# Substitutions in a minibinder against nucleoid-associated protein BCc_301

The target was the nucleoid-associated protein BCc_301 from Buchnera aphidicola subsp. Cinara cedri.

Target sequence: MYTKEKINELMEKAQVMKKEMEKIQKDIKMTKIKGESGAGLVTIFMNGNYNCRKTKINDEIWNEKNKILIQDLITSAINNAVNKITELQKKKIILKTPFHNE

Starting binder sequence: MEELLRRLERLAERVERVNRRAAREELLAGTELGRRIRESGRKVTLAEFVRFREEIAAVLAELERRLRRAAQ

Computed backbone of the complex, before any changes:
């Protein structure tokens, strides 16, 4: 059973919830993550939504014509970034059940 | 209309539980109890969080639409 006062309360509460959730999502999107491999020979720049913004390859390996090494380093840098983003998301998003260690 | 309000009430209750737990974790930060609480929670994926936010937004939008029509 819903009075006018209850309806207004629920809608106000929901608006606050929506804004707080939008703030969390924006914070994740704006967070910059750096994935690295080969002690910095390859660096991948991503955000908290897994969007890749920039890649850097050190000139040292670029001039060696080492295709396989570069491919492996890129793969490793991406996985490093993805792992960091996964951990970032776990820290920032907390929806917990009411029952634990029953 | 009643169905939408029930959905919104359940969504609000769920967020309040999350907020209460987050506030407790912050209050107890640096303590052993706070560490146990933080470690014991099930983590929500970003996909789940986005779906939850979208559901709240959809219910709010529909309620606002119906209230505007009723006011005419």
């Amino acid at each position: 059973m819903y009075t006018k006062e209850k309806i207004n309360e629920l809608m106000e509460k929901a608006q606050v919830m929506k804004k707080e959730m939008e703030k969390i999502q924006k914070d994740i999107k704006m967070t910059k993550i750096k994935g690295e491999s080969g002690a910095g020979l390859v660096t991948i720049f991503m955000n908290g939504n897994y969007n890749c913004r920039k890649t850097k390859i050190n000139d040292e390996i670029w001039n060696e014509k080492n295709k396989i090494l570069i491919q492996d380093l890129i793969t490793s840098a991406i996985n490093n970034a993805v792992n960091k983003i996964t951990e970032l998301q776990k820290k920032k998003i907390i929806l917990k059940t009411p029952f634990h260690n029953e | 209309m009643e169905e939408l309000l029930r959905r919104l009430e359940r969504l609000a209750e769920r967020v309040e539980r999350v907020n209460r737990r987050a506030a407790r974790e912050e209050l107890l930060a640096g303590t052993e109890l706070g560490r146990r609480i933080r470690e014991s929670g099930r983590k929500v994926t970003l996909a789940e969080f986005v779906r939850f936010r979208e559901e709240i937004a959809a219910v709010l939008a529909e309620l606002e639409r119906r209230l505007r029509r009723a006011a005419q």

All structures and binding outcomes described here were computed, and none was measured.

## Trial 1

Changing the binder's arginine 17 to aspartate, in helix 1, left predicted affinity about the same. Neither side chain made steady contact with the target, which probably explains why reversing the charge mattered so little. The starting design remained the template, the best design so far, on which each trial was built and against which it was judged.

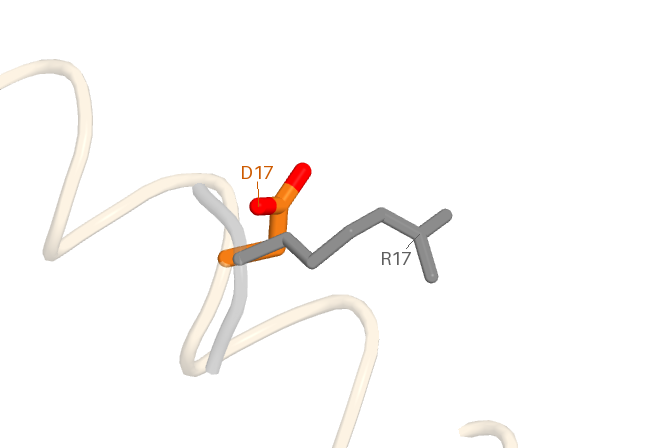
Arginine 17 to aspartate, with the old binder laid onto the new pose, the old side chain gray and the new one orange; target residues, blue in close-ups, are too distant to appear here. In every panel, a dashed line is a polar contact in that particular model; some don't hold up in repeat predictions, and the text doesn't count them.

## Trial 2

Isoleucine 37 to alanine in helix 2, together with arginine 53 to alanine in helix 3, was predicted to destabilize the complex severely. Arg53 had lain against target Met21, Glu22 and Gln25 and hydrogen-bonded to the last. Ile37 had no lasting target contact but may have supported the binder's own fold. The variant could not be placed reliably, so the two effects were inseparable, and the pair was dropped.

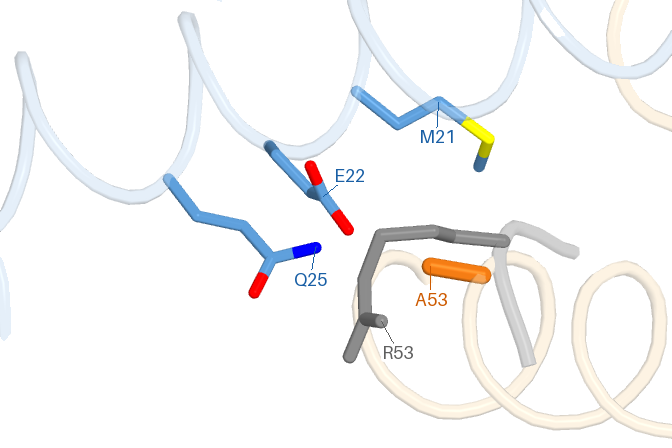
Arginine 53 to alanine, with target Met21, Glu22 and Gln25.

## Trial 3

With leucine 8 to glutamine and alanine 12 to methionine, both in helix 1, the design ranked far lower and was set aside. Leu8 had rested on target Leu10 and Ala14, and Ala12 on target Met17. A polar amide would plausibly suit that hydrophobic patch poorly, but with two substitutions and an uncertain modelled complex, neither could be blamed alone.

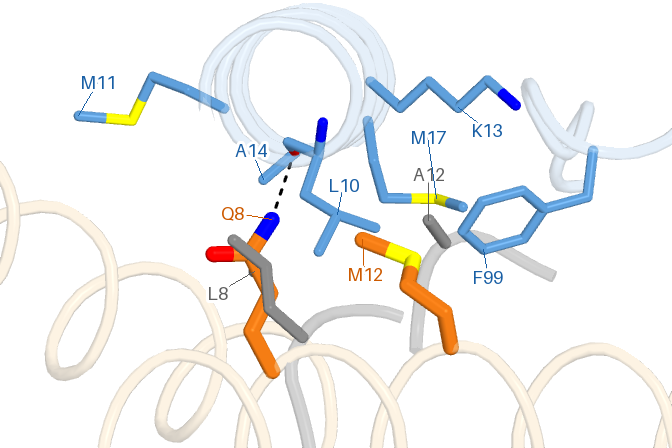
Leucine 8 to glutamine and alanine 12 to methionine, near target Leu10, Met11, Lys13, Ala14, Met17 and Phe99.

## Trial 4

Phenylalanine 49 to alanine and valine 50 to glycine, in helix 3, sent computed binding down. The Phe49 ring had covered target Met21, Ile24 and Ile93, while Val50 only grazed target Gln25. Lost hydrophobic burial or a helix loosened by glycine could be responsible, though there was no dependable structure to inspect. The template was unchanged.

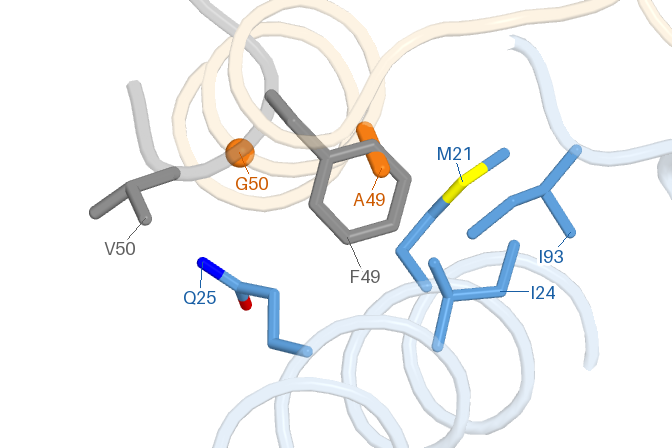
Phenylalanine 49 to alanine and valine 50 to glycine, with target Met21, Ile24, Gln25 and Ile93.

## Trial 5

Alanine 12 to isoleucine was predicted to stabilize the complex greatly. Alanine had reached only Met17 of the target, whereas isoleucine also met Leu10, Lys13 and Ala14. The larger hydrophobic side chain seems to have filled space that a methyl group left empty between the helices. This variant became the template.

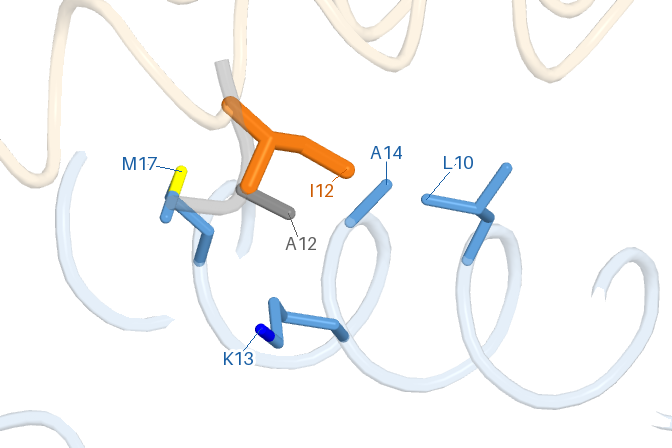
Alanine 12 to isoleucine, among target Leu10, Lys13, Ala14 and Met17.

## Trial 6

In helix 1, leucine 5 to tyrosine was predicted to be tolerated, with no real change in rank. Both residues lay against target Tyr2 and Ile7, so the ring and hydroxyl apparently added little to what leucine supplied. Leu5 stayed.

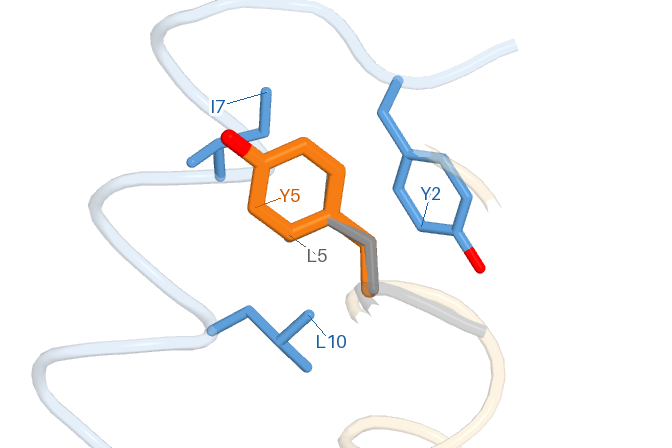
Leucine 5 to tyrosine, beside target Tyr2, Ile7 and Leu10.

## Trial 7

The design carrying isoleucine 12 to methionine ranked about level with the template, which kept Ile12. Methionine reached the same target residues, Leu10, Lys13, Ala14 and Met17, suggesting that hydrophobic bulk mattered more here than exact shape. It also made Gln8 the likelier cause of the loss in trial 3.

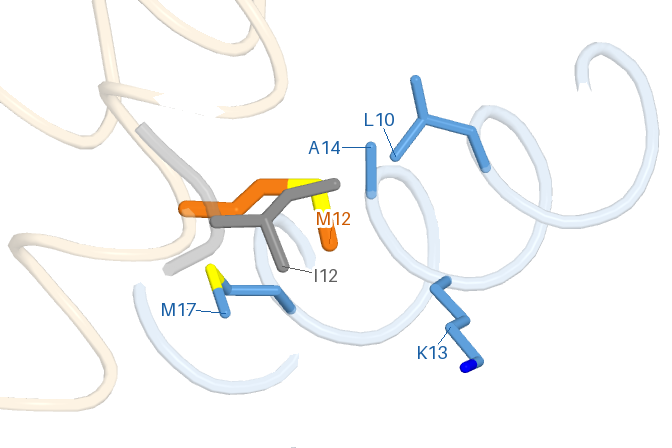
Isoleucine 12 to methionine, among target Leu10, Lys13, Ala14 and Met17.

## Trial 8

Lysine 43 to glutamate, in the loop before helix 3, was combined with phenylalanine 52 to leucine within that helix, and predicted affinity was higher. Lys43 had only brushed target Lys90, a like charge, while Glu43 settled against it and formed a salt bridge. Position 52 made marginal contact with target Met21 before and after. The charge pair is the more obvious explanation, although neither substitution was tested alone. Both entered the template.

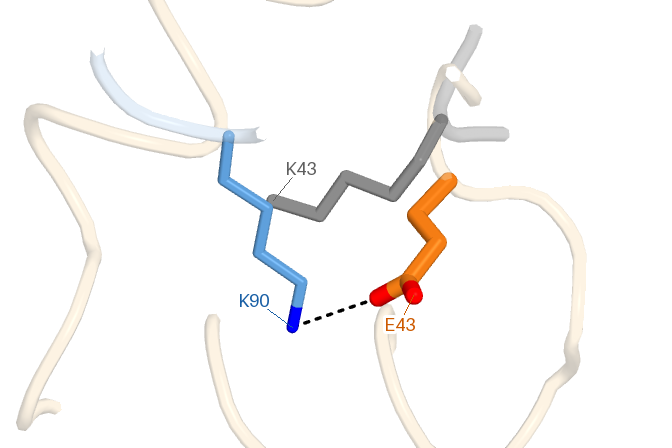
Lysine 43 to glutamate, with target Lys90.

## Trial 9

After the substitution of alanine 23 to valine, in helix 1, computed binding went down. Either residue scarcely reached target Ile94, so the local contacts did not explain the loss. A β-branched side chain may simply suit the helix less well than alanine, which was retained.

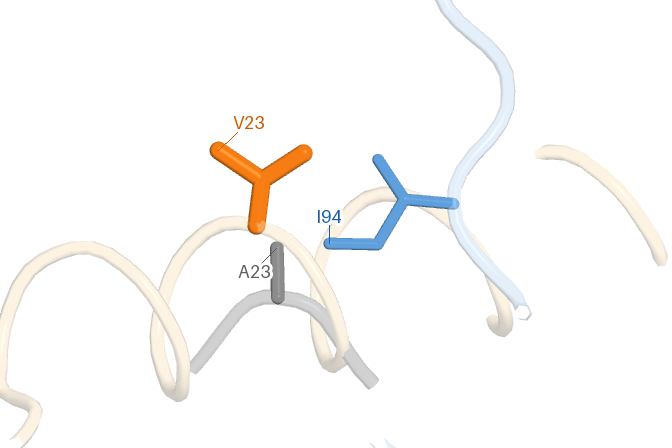
Alanine 23 to valine, near target Ile94.

## Trial 10

Glutamate 43 to tryptophan was predicted to be damaging. The indole lay against target Thr86 and Lys90, but the salt bridge to Lys90 was gone, as were the contacts of binder Glu26 with target Lys91 and Ile94. A complementary charge appeared to be worth more than bulk in this loop, and Glu43 stayed.

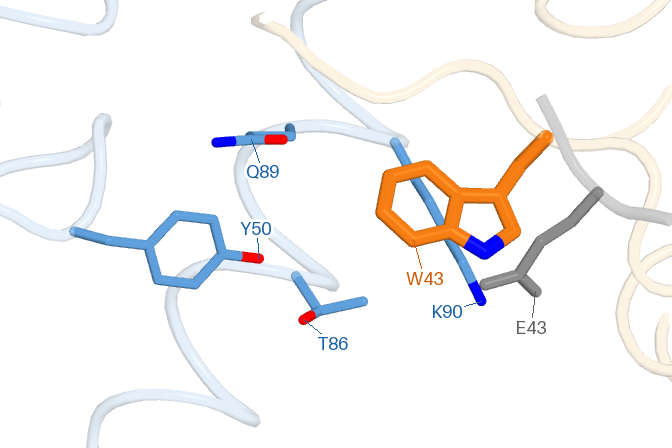
Glutamate 43 to tryptophan, with target Tyr50, Thr86, Gln89 and Lys90.

## Trial 11

A variant pairing alanine 23 to isoleucine with arginine 53 to histidine ranked lower and was not kept. Ile23 gained a firmer contact with target Ile94. His53 touched target Met17 and Met21 but lacked arginine's salt bridge to Glu22 and hydrogen bond to Gln25. The shorter, largely neutral histidine could account for the drop, as could another β-branched residue at position 23.

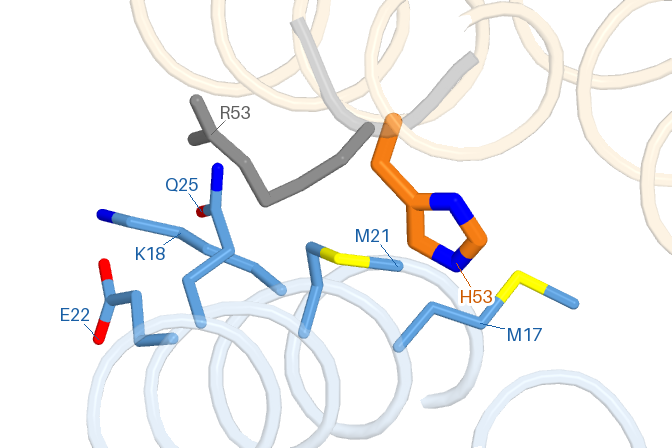
Arginine 53 to histidine, with target Met17, Lys18, Met21, Glu22 and Gln25.

## Trial 12

With leucine 46 to tryptophan and alanine 71 to arginine, at opposite ends of helix 3, predicted affinity was lower. Trp46 kept leucine's contacts with target Ile28 and Gln89 and added Ile24, Gln25 and Ile93, while position 71 had no steady target partner in either form. The wider contact did not explain the decline, and the cause could not be assigned to either substitution. Neither was carried forward.

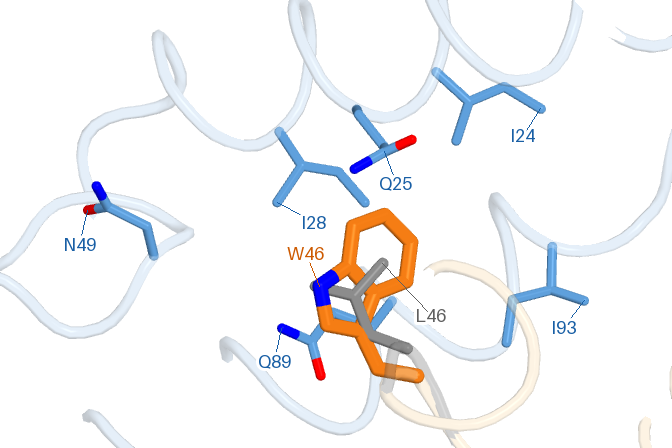
Leucine 46 to tryptophan, with target Ile24, Gln25, Ile28, Asn49, Gln89 and Ile93.

## Trial 13

Alanine 57 to glutamate, in helix 3, was predicted to destabilize the complex. Both residues sat against target Lys18, but glutamate formed no salt bridge with it and came close to target Glu22. Repulsion between the two carboxylates is a reasonable reading. The template kept Ala57.

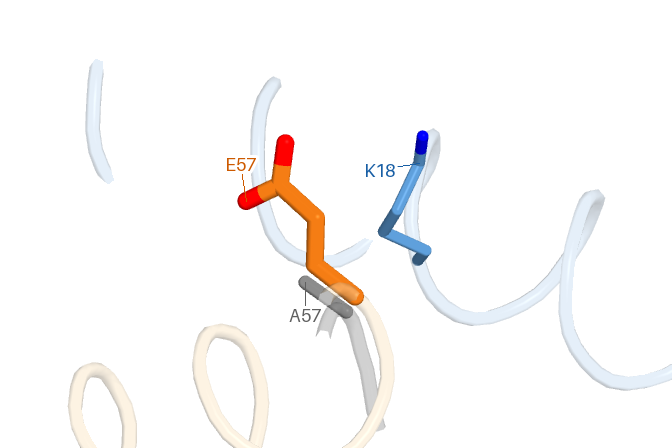
Alanine 57 to glutamate, beside target Lys18.

## Trial 14

Arginine 53 to alanine, this time alone, lowered predicted affinity. Alanine still touched target Met21 but lost the salt bridge to Glu22 and the hydrogen bond to Gln25. Histidine had forfeited the same interactions, so arginine's long reach and charged tip probably mattered. Arg53 was retained.

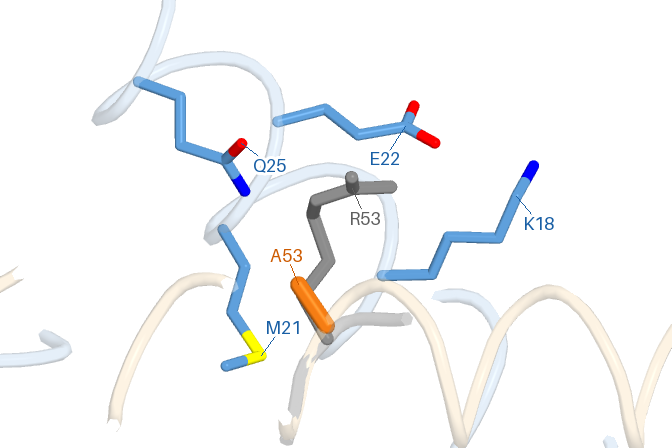
Arginine 53 to alanine, with target Lys18, Met21, Glu22 and Gln25.

## Trial 15

Asparagine 19 to glutamine, in helix 1, left computed binding essentially unchanged. Each amide leaned on target Leu95 and hydrogen-bonded to its backbone, so the extra methylene seemed to be accommodated without benefit. Asn19 remained in the template.

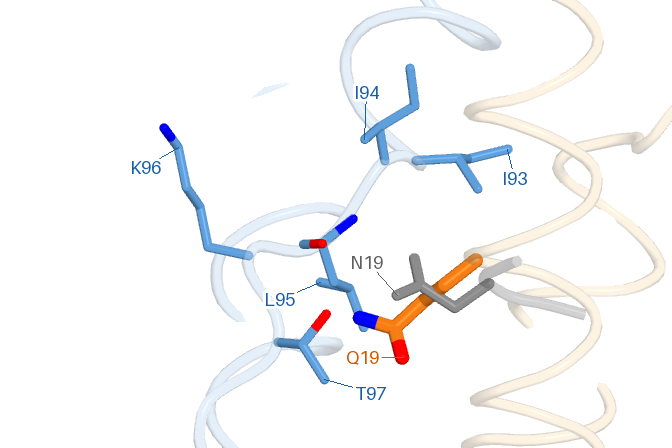
Asparagine 19 to glutamine, along target Ile93, Ile94, Leu95, Lys96 and Thr97.

## Trial 16

Valine 18 to phenylalanine, also in helix 1, was predicted to be slightly advantageous. In the template, Val18 had no consistent target contact, whereas the longer phenylalanine reached target Ile93. That added hydrophobic contact may explain the small gain, although binder Ile12 lost touch with target Leu10. The variant became the template.

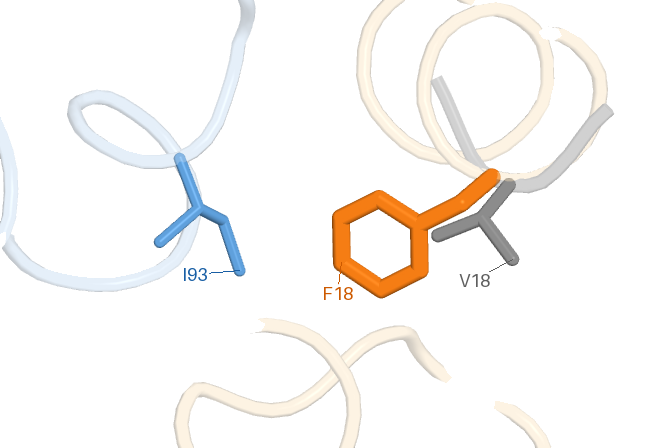
Valine 18 to phenylalanine, with target Ile93.

## Trial 17

With threonine 45 to glutamate, in the loop before helix 3, the design ranked about the same. Both residues only skimmed target Ile93, and unlike Glu43, the new carboxylate found no charged partner on the target. The substitution was not adopted.

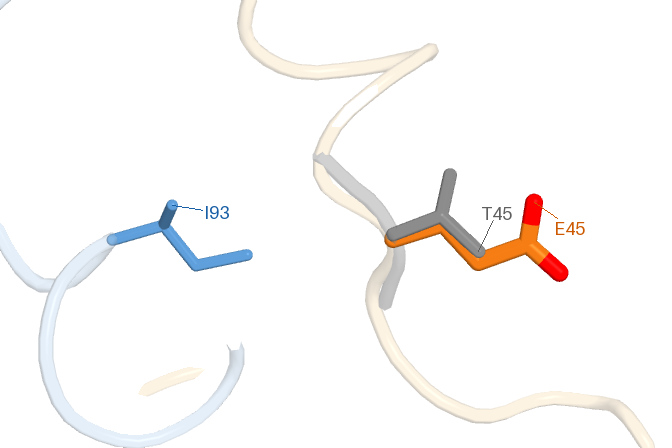
Threonine 45 to glutamate, near target Ile93.

## The best design and what the target favors

The best design came from trial 16 and ranked far higher than the start, with a confidently predicted interface. It carried alanine 12 to isoleucine, valine 18 to phenylalanine, lysine 43 to glutamate and phenylalanine 52 to leucine.

Final binder sequence: MEELLRRLERLIERVERFNRRAAREELLAGTELGRRIRESGREVTLAEFVRLREEIAAVLAELERRLRRAAQ

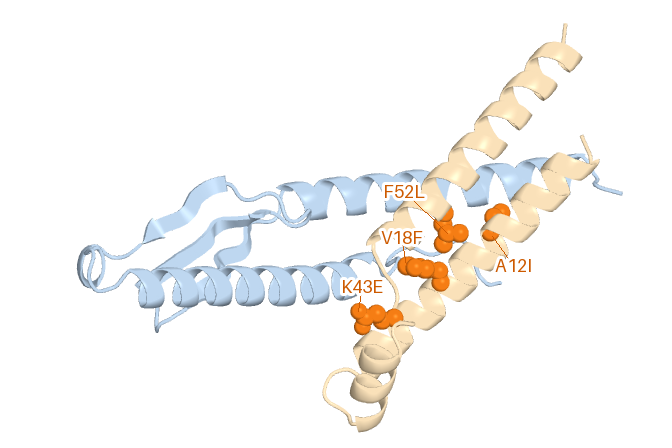
The whole final complex, with the target pale blue, the binder pale orange and the side chains that differ from the start as orange spheres.

The predictions favored a hydrophobic face formed by binder helices 1 and 3. The clearest preference was for a sizeable nonpolar residue at position 12, isoleucine or methionine, against target Lys13, Ala14 and Met17. Binder Leu8 and Leu60 covered the neighboring surface around target Met11 and Ala14, and binder Phe49 bridged target Met21, Ile24 and Ile93. The evidence for Leu8 and Phe49 came from paired substitutions, and Leu60 was never varied. Phenylalanine at position 18, reaching target Ile93, added a little.

Around that face, the predictions favored matched polar groups: arginine at 53 facing target Glu22 and Gln25, and glutamate at 43 facing target Lys90. Either amide at 19 served for the backbone of target Leu95. They disfavored an acid at 57, a shorter residue at 53, tryptophan in place of Glu43 and valine at 23. Less certainly, because these came in pairs, they also argued against a polar residue at 8, isoleucine at 23, trimming positions 49 and 50, and tryptophan at 46, where touching more of the target did not bring higher predicted affinity.